A histidine flanked by an arginine and more histidines marked the binding site on the target, a DinB family protein. The binder was a helical minibinder of 80 residues. All structures and binding outcomes described here were computed, and none came from an assay.

Target sequence: MSKPIITDYPANFAGYINQVPEDDLEQAFFNQREILPVFFLSITEEKSLFTYAEGKWTLREMLQHIIDAERIFNYRALCISRKESVSLPSFDENIYAANSHANKRSWQSLVDEFFHVRISSEDLYKSFTDEMLVQKGMANYKPINVVSIGFITVGHIYHHKKIIEQRYFGLTVPV

Starting binder: SRELYRALDAARDAYDRYLDRGDVKAFVAGLEKAAEIVRDSDEPNGKEMYALLQELIEAVREGAEIPEVESYLDRIKKAA

A model of the two together, with the target as the first chain:
Amino acid sequence: MSKPIITDYPANFAGYINQVPEDDLEQAFFNQREILPVFFLSITEEKSLFTYAEGKWTLREMLQHIIDAERIFNYRALCISRKESVSLPSFDENIYAANSHANKRSWQSLVDEFFHVRISSEDLYKSFTDEMLVQKGMANYKPINVVSIGFITVGHIYHHKKIIEQRYFGLTVPV
Amino acid sequence: SRELYRALDAARDAYDRYLDRGDVKAFVAGLEKAAEIVRDSDEPNGKEMYALLQELIEAVREGAEIPEVESYLDRIKKAA
């Protein structure tokens, strides 16, 4: 299924969707599955507790956020594909990260959980018909279709991967 | 500098939040806090960053699309 057009999703999500280089959702999931294991395994248990500034997430909190967000995106895709009529809730990422106790979990356990969730995501999207993929519903009182949530799921991770690479790994701070 | 970096960081935080929430008023408010940090800066790039933040605030109020917002943020990053 091709990338959605701007009227298929709230405009703010263009920041995630534009991060996805593939025009096909199945190809987008496939290519990201090849990229992410190398990326996550490049982070050691010690580095996973790193933050680049006071008040910022550690990498464990960030991966926990990615896991939480993917579960919530999957719930939205599931419900909308089933023609759910109510507006699906948003979540406060800072409250969720703070209450997750992610820093008490090993990095490897978070990485393992992420891939278990991603397998479920891929199975969910494989189950969708073309009609389900274009089905529209409401999330946080804004209209969105199922295929858009798929591209947001992939792009959300690319957004955070860029943050990690630019702010956590490549930071040069004058003293 | 620490002031320029703090302003950049505040603008990035506001943008990251906007990507998740789509709240234009909150985005503008966050950008205004970023601009406040550098409003009276004596650093050579402080006036440039302040002007870029003001232009970005106006663009967001006028409905700027994501590529335009990111272009401003790249220019603000270069000023820091």
């Amino acid at each position: 299924m091709s990338k959605p057009i701007i009227t298929d999703y709230p405009a703010n999500f263009a920041g995630y969707i534009n991060q996805v280089p593939e025009d096909d959702l199945e190809q987008a999931f496939f290519n990201q599955r090849e990229i992410l294991p190398v990326f996550f395994l490049s982070i050691t248990e010690e580095k996973s507790l790193f933050t680049y500034a006071e008040g910022k997430w550690t990498l464990r909190e960030m991966l926990q956020h990615i896991i939480d967000a993917e579960r919530i995106f999957n719930y939205r895709a599931l419900c909308i594909s089933r023609k759910e009529s109510v507006s699906l809730p948003s979540f406060d990422e800072n409250i969720y990260a703070a209450n997750s106790h992610a820093n008490k979990r090993s990095w490897q356990s978070l990485v393992d959980e992420f891939f278990h969730v991603r397998i479920s995501s891929e199975d969910l999207y494989k189950s969708f018909t073309d009609e389900m993929l274009v089905q529209k519903g409401m999330a946080n009182y804004k209209p969105i279709n199922v295929v858009s949530i798929g591209f947001i799921t992939v792009g959300h991770i690319y957004h955070h991967k860029k943050i990690i690479e630019q702010r956590y790994f490549g930071l040069t701070v004058p003293v | 500098s620490r002031e320029l970096y703090r302003a950049l960081d505040a603008a990035r935080d506001a943008y990251d939040r906007y990507l998740d929430r789509g709240d234009v008023k909150a985005f503008v408010a966050g950008l205004e806090k970023a601009a406040e940090i550098v409003r009276d800066s004596d650093e050579p790039n402080g006036k440039e960053m302040y002007a870029l933040l003001q232009e970005l605030i106006e663009a967001v109020r006028e409905g700027a699309e994501i590529p335009e917002v990111e272009s401003y943020l790249d220019r603000i990053k270069k000023a820091a």

The starting binder met the target mainly through helix 1 and the loop after it, with helix 4 contributing Ile66. Each candidate was made from, and compared with, the best design up to that point, called the parent sequence.

## Candidate 1: Asp16Glu and Ile66Ser

The short version for Asp16Glu with Ile66Ser: much worse predicted binding. In the parent sequence, Asp16 on helix 1 hydrogen-bonded to target His159 and formed a salt bridge with target Arg167, while Ile66 rested on target Ala14. The candidate could not be placed reliably on the target. The longer acid, the lost hydrophobic contact or both may have been responsible.

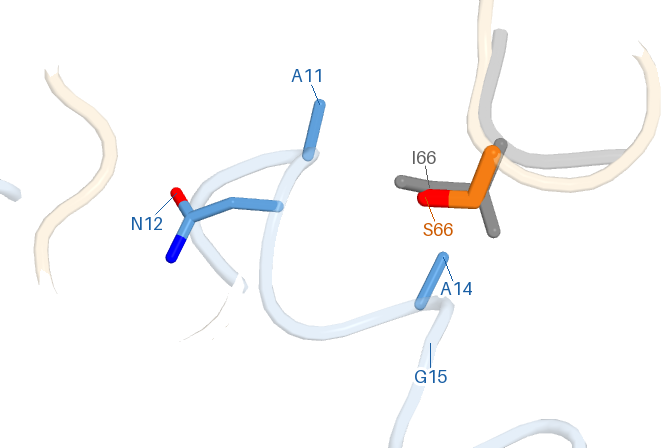
Ile66Ser overlaid on the parent pose near target Ala14 and Gly15, with the old side chain gray, the new one orange and target residues blue. Only one of the repeated predictions is pictured each time, with dashes for its possible hydrogen bonds; the text follows the consensus of the predictions, so the two can differ.

## Candidate 2: Tyr18Gly

According to the prediction, Tyr18Gly made the binder far worse at holding the target. The tyrosine on helix 1 had lain against target Asn12, and without it no dependable binding pose emerged. Glycine removed that packing surface and may also have loosened the helix.

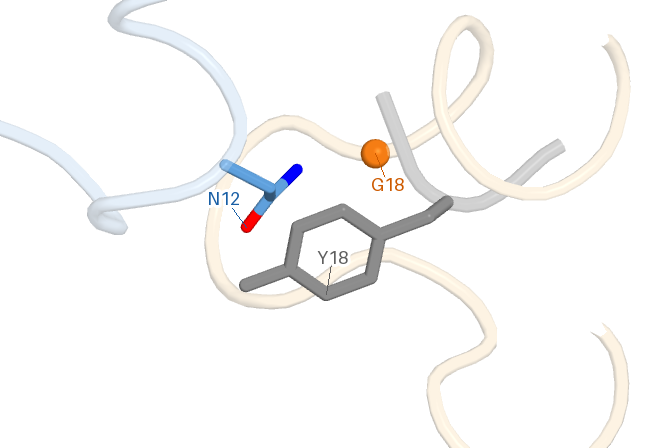
Tyr18Gly overlaid on the parent pose beside target Asn12.

## Candidate 3: Ile66Gln and Glu70Leu

Following Ile66Gln and Glu70Leu, both on helix 4, the binder was expected to bind less tightly. Gln66 traded the contact with target Ala14 for packing against Gly15 and hydrogen bonds to the target's Gly15 backbone and Asn18. Glu70 had only grazed target Gly15, and Leu70 made no lasting contact. The new hydrogen bonds brought no net benefit, though neither mutation could be blamed alone.

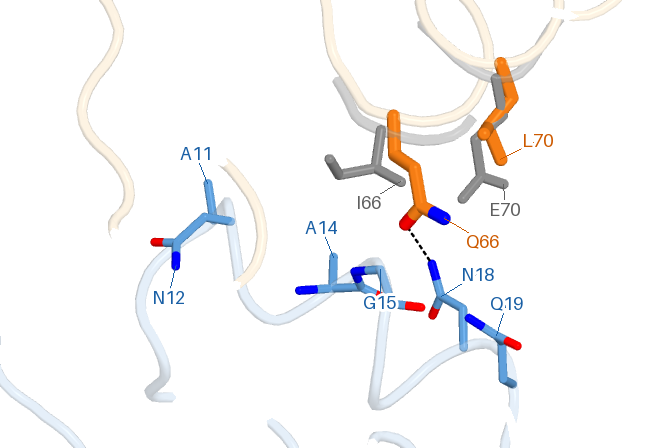
Ile66Gln and Glu70Leu near target Ala14, Gly15, Asn18 and Gln19.

## Candidate 4: Lys77Gly

In short, Lys77Gly was predicted to improve binding. Lys77 on helix 4 had just brushed target Gln166, and the glycine had no stable contact with the target, so the contacts did not explain the gain. The mutation was carried forward into the parent sequence.

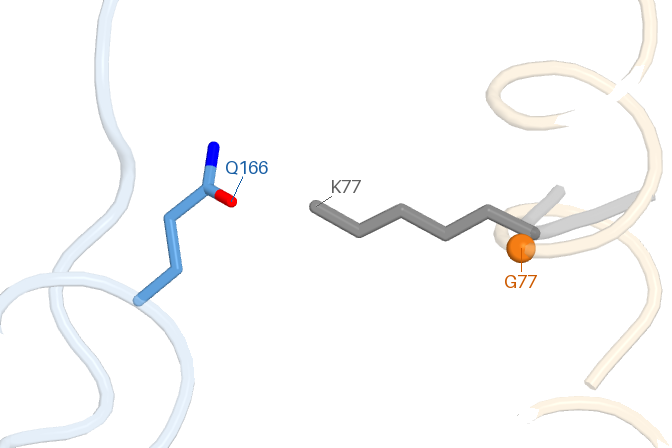
Lys77Gly near target Gln166.

## Candidate 5: Ala79Leu

By the prediction, Ala79Leu left the binder about as good at holding the target as before. Neither side chain engaged the target from this position near the end of helix 4, which probably explained why the extra bulk mattered little. Ala79 stayed.

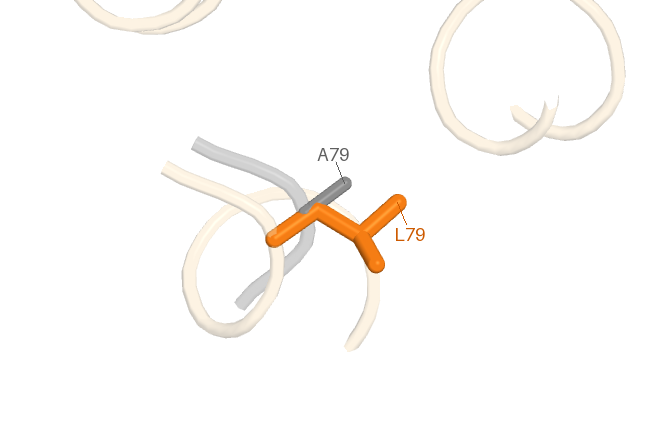
Ala79Leu, with no target residue close enough to be drawn.

## Candidate 6: Asp16Ala

After Asp16Ala, the binder was predicted to bind far less tightly. Alanine gave up the hydrogen bond to target His159 and the salt bridge with target Arg167, and only skimmed the target's Tyr16 and His159. Since alanine suits a helix well, the loss most likely reflected the missing carboxylate.

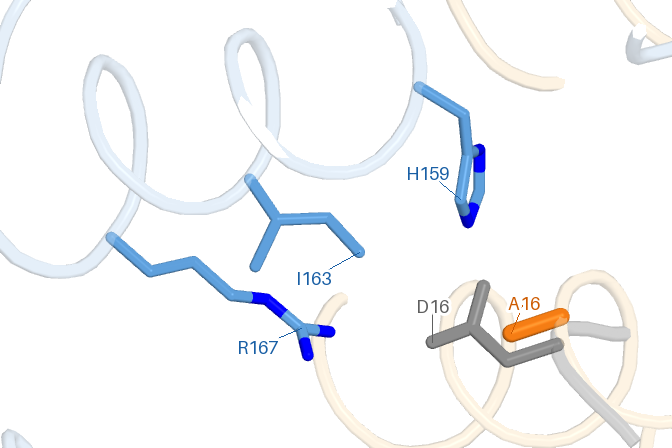
Asp16Ala near target His159, Ile163 and Arg167.

## Candidate 7: Pro67Ala

The short version for Pro67Ala: little change in predicted binding. Pro67 on helix 4 had been in marginal contact with target Asn18, and alanine had no regular partner on the target. That contact appeared dispensable, and the mutation was not kept.

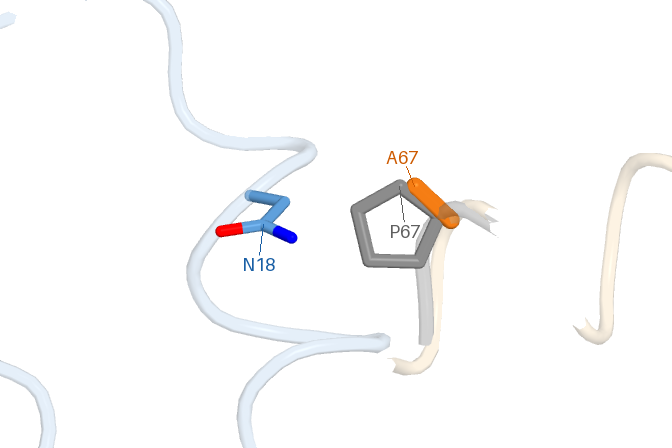
Pro67Ala near target Asn18.

## Candidate 8: Leu19Ile

According to the prediction, Leu19Ile made the binder no clearly better or worse at holding the target. Isoleucine preserved this helix 1 position's backbone hydrogen bond to target Asn12 and its packing against target Tyr16 and His159, and also reached Gly15. The patch seemed to accept either branched hydrophobic shape. The parent sequence retained leucine.

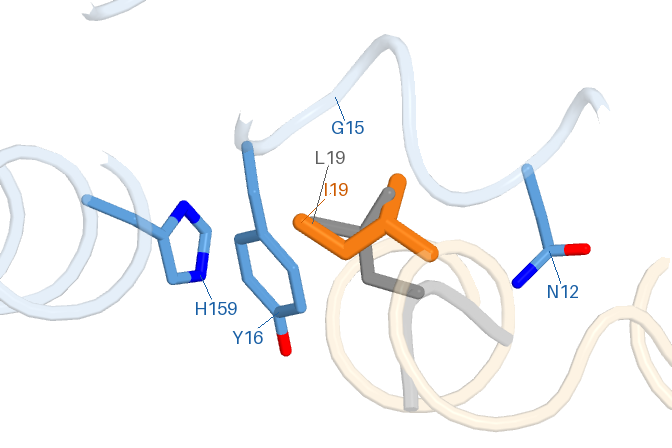
Leu19Ile among target Asn12, Gly15, Tyr16 and His159.

## Candidate 9: Asp9Lys

Following Asp9Lys, the binder was expected to grip the target much less tightly. Asp9 on helix 1 had formed a salt bridge with target Lys56, and the candidate had no trustworthy bound arrangement. Reversing the charge presumably turned that attraction into repulsion between lysines.

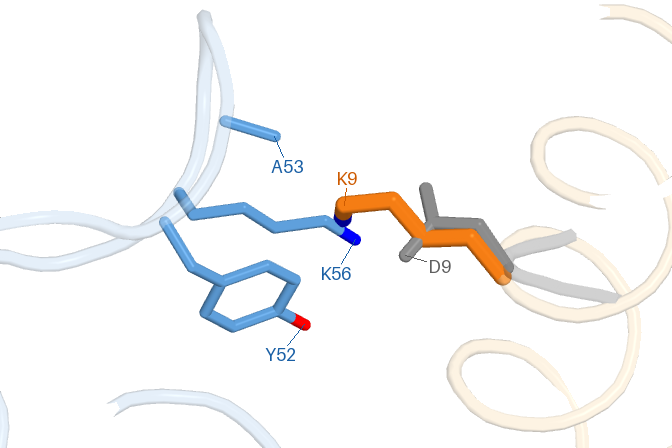
Asp9Lys overlaid on the parent pose near target Tyr52, Ala53 and Lys56.

## Candidate 10: Tyr18Phe and Gly22Gln

In brief, Tyr18Phe with Gly22Gln was predicted to make binding far worse. Phe18 still lay against target Asn12. In the loop after helix 1, the parent's Gly22 had only lightly touched target Asn12 and Lys142, whereas Gln22 pressed against both and against Pro10. Meanwhile, binder Leu19 lost its packing with target His159. A side chain in the loop may have shifted the helix, or the tyrosine hydroxyl may have mattered; the two effects were not separated.

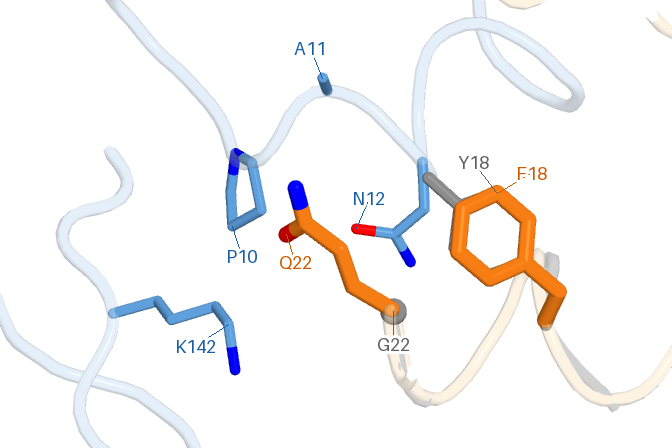
Gly22Gln and Tyr18Phe near target Pro10, Ala11, Asn12 and Lys142.

## Candidate 11: Tyr18Gln

As modelled, Tyr18Gln left the binder much less able to hold the target. The ring that had covered target Asn12 was gone, and no convincing pose was found. Glutamine is far more at home in a helix than glycine, so their similar outcomes suggested that the tyrosine side chain itself mattered.

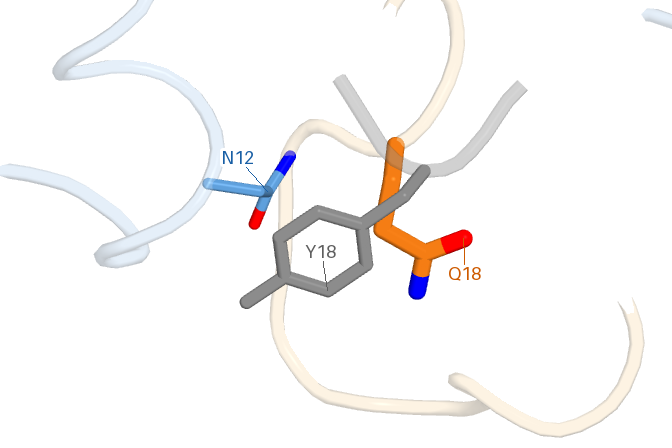
Tyr18Gln overlaid on the parent pose beside target Asn12.

## Candidate 12: Asp16Met

With Asp16Met, the binder was predicted to bind far more weakly. Methionine offered hydrophobic bulk where the aspartate had made polar bonds to target His159 and Arg167, and the binder's placement became uncertain. Together with the alanine result, this implied that a nonpolar side chain, small or large, could not replace the acid.

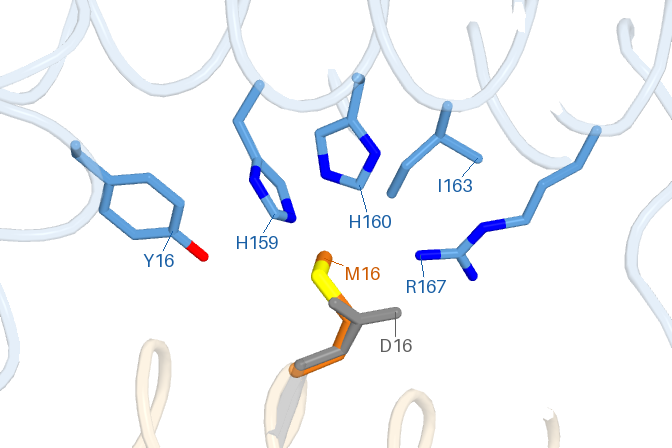
Asp16Met overlaid on the parent pose near target Tyr16, His159, His160, Ile163 and Arg167.

## Candidate 13: Tyr5Trp and Asp20Glu

The short version for Tyr5Trp with Asp20Glu: better predicted binding. Early in helix 1, Tyr5 had made no lasting contact, while the larger Trp5 leaned on target Tyr52. At the other end, Asp20 had hydrogen-bonded to target Tyr16 while sitting near the like charge of target Glu93. Glu20 bonded to Tyr16 through both side chain and backbone, packed against Glu93, and made hydrogen bonds to target His65, His156 and His160. Binder Leu19 and Ile66 also gained contact with target Gly15.

The extra methylene plausibly brought the carboxylate within reach of the histidine cluster, although the tryptophan's share of the gain was unknown. Both mutations joined the parent sequence.

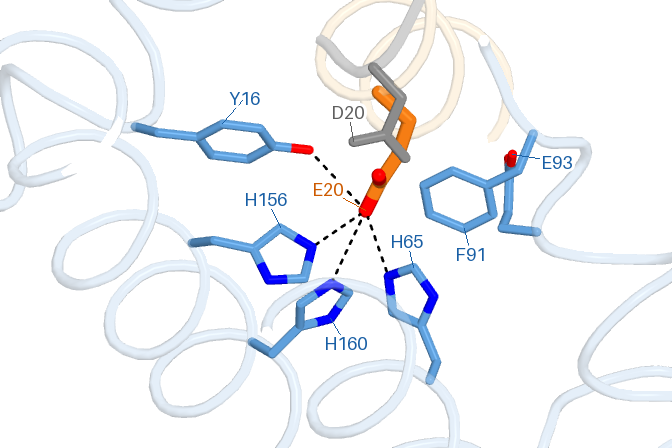
Asp20Glu among target Tyr16, His65, Glu93, His156 and His160.

## Candidate 14: Arg12Leu

According to the prediction, Arg12Leu made the binder better at holding the target. Arg12 on helix 1 had lain against target Arg167, bringing positive charges close together. Leucine kept the packing without the charge, which probably relieved the repulsion. The mutation was carried forward.

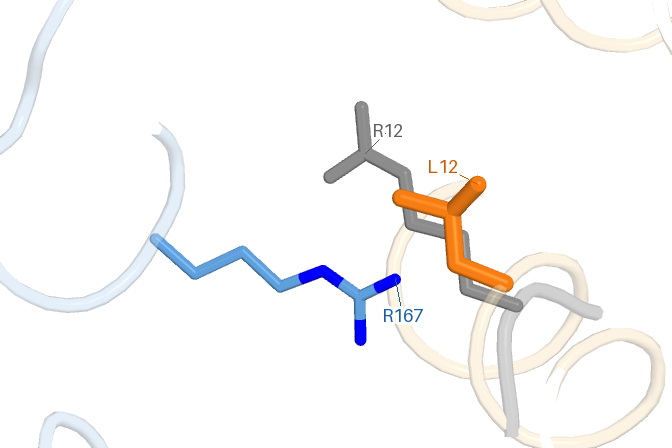
Arg12Leu beside target Arg167.

## Candidate 15: Lys78Met

Following Lys78Met, the binder was expected to bind about as tightly as the parent sequence. Neither residue held a consistent target contact from this spot late in helix 4, so the charge there seemed unimportant to the interface. Lys78 was retained.

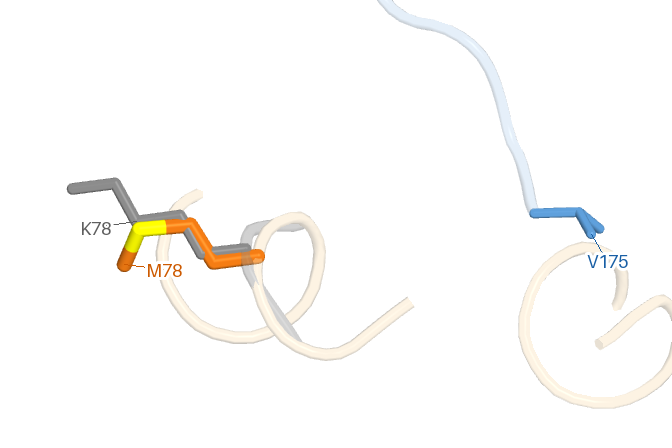
Lys78Met near target Val175.

## Candidate 16: Asp13Asn and Glu20Asp

Put briefly, Asp13Asn with Glu20Asp meant much worse predicted binding. On helix 1, the neutral Asn13 lost the salt bridge with target Lys56 and made only glancing contact with it, Tyr52 and Arg167. Asp20 kept a hydrogen bond to target Tyr16 but lost those to His65, His156 and His160, and again sat near the like charge of Glu93. Either change could have hurt, and their shares were not resolved. Neither was kept.

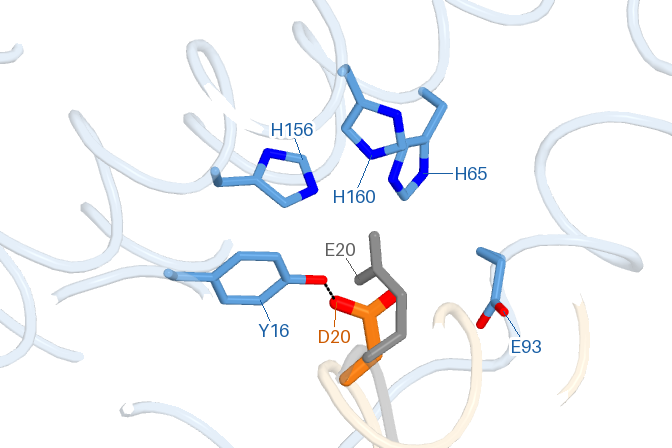
Glu20Asp among target Tyr16, His65, Glu93, His156 and His160.

## The final design

The best design was candidate 14, which carried Tyr5Trp, Arg12Leu, Asp20Glu and Lys77Gly. It was predicted to bind far better than the starting binder, and its interface was modelled with confidence.

Final binder: SRELWRALDAALDAYDRYLERGDVKAFVAGLEKAAEIVRDSDEPNGKEMYALLQELIEAVREGAEIPEVESYLDRIGKAA

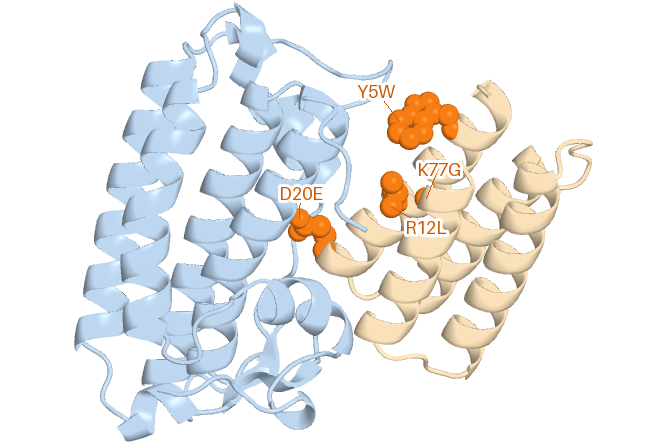
The whole final complex, with the target pale blue, the binder pale orange and side chains that differ from the start as orange spheres.

## What the target wanted

The predictions favored a helix that presented acids to the target's basic and polar residues. Binder Asp9 and Asp13 paired with target Lys56, with Asp9 also bonding to Tyr52 in the final design, and binder Asp16 engaged target His159 and Arg167. At position 20, the better designs had a glutamate long enough to reach target His65, His156 and His160, though that mutation was never tested alone. Binder Arg21, never varied, formed salt bridges with target Asp92 and Glu93.

Around these charges, the favored binder had an uncharged leucine at 12 against target Arg167, tyrosine at 18 against target Asn12, and leucine or isoleucine at 19 against target Tyr16 and His159. Gly22, whose backbone bonded to target Lys142, and Ile66, on target Ala14 and Gly15, seemed worth keeping, on the evidence of paired mutations only. The role of Trp5 was uncertain, since its contact with target Tyr52 was not among those of the final interface, and the benefit of Gly77 remained unexplained.

The predictions argued against placing positive charge beside target Lys56 or Arg167, swapping binder Asp16 for a nonpolar residue, and removing the aromatic ring at binder position 18.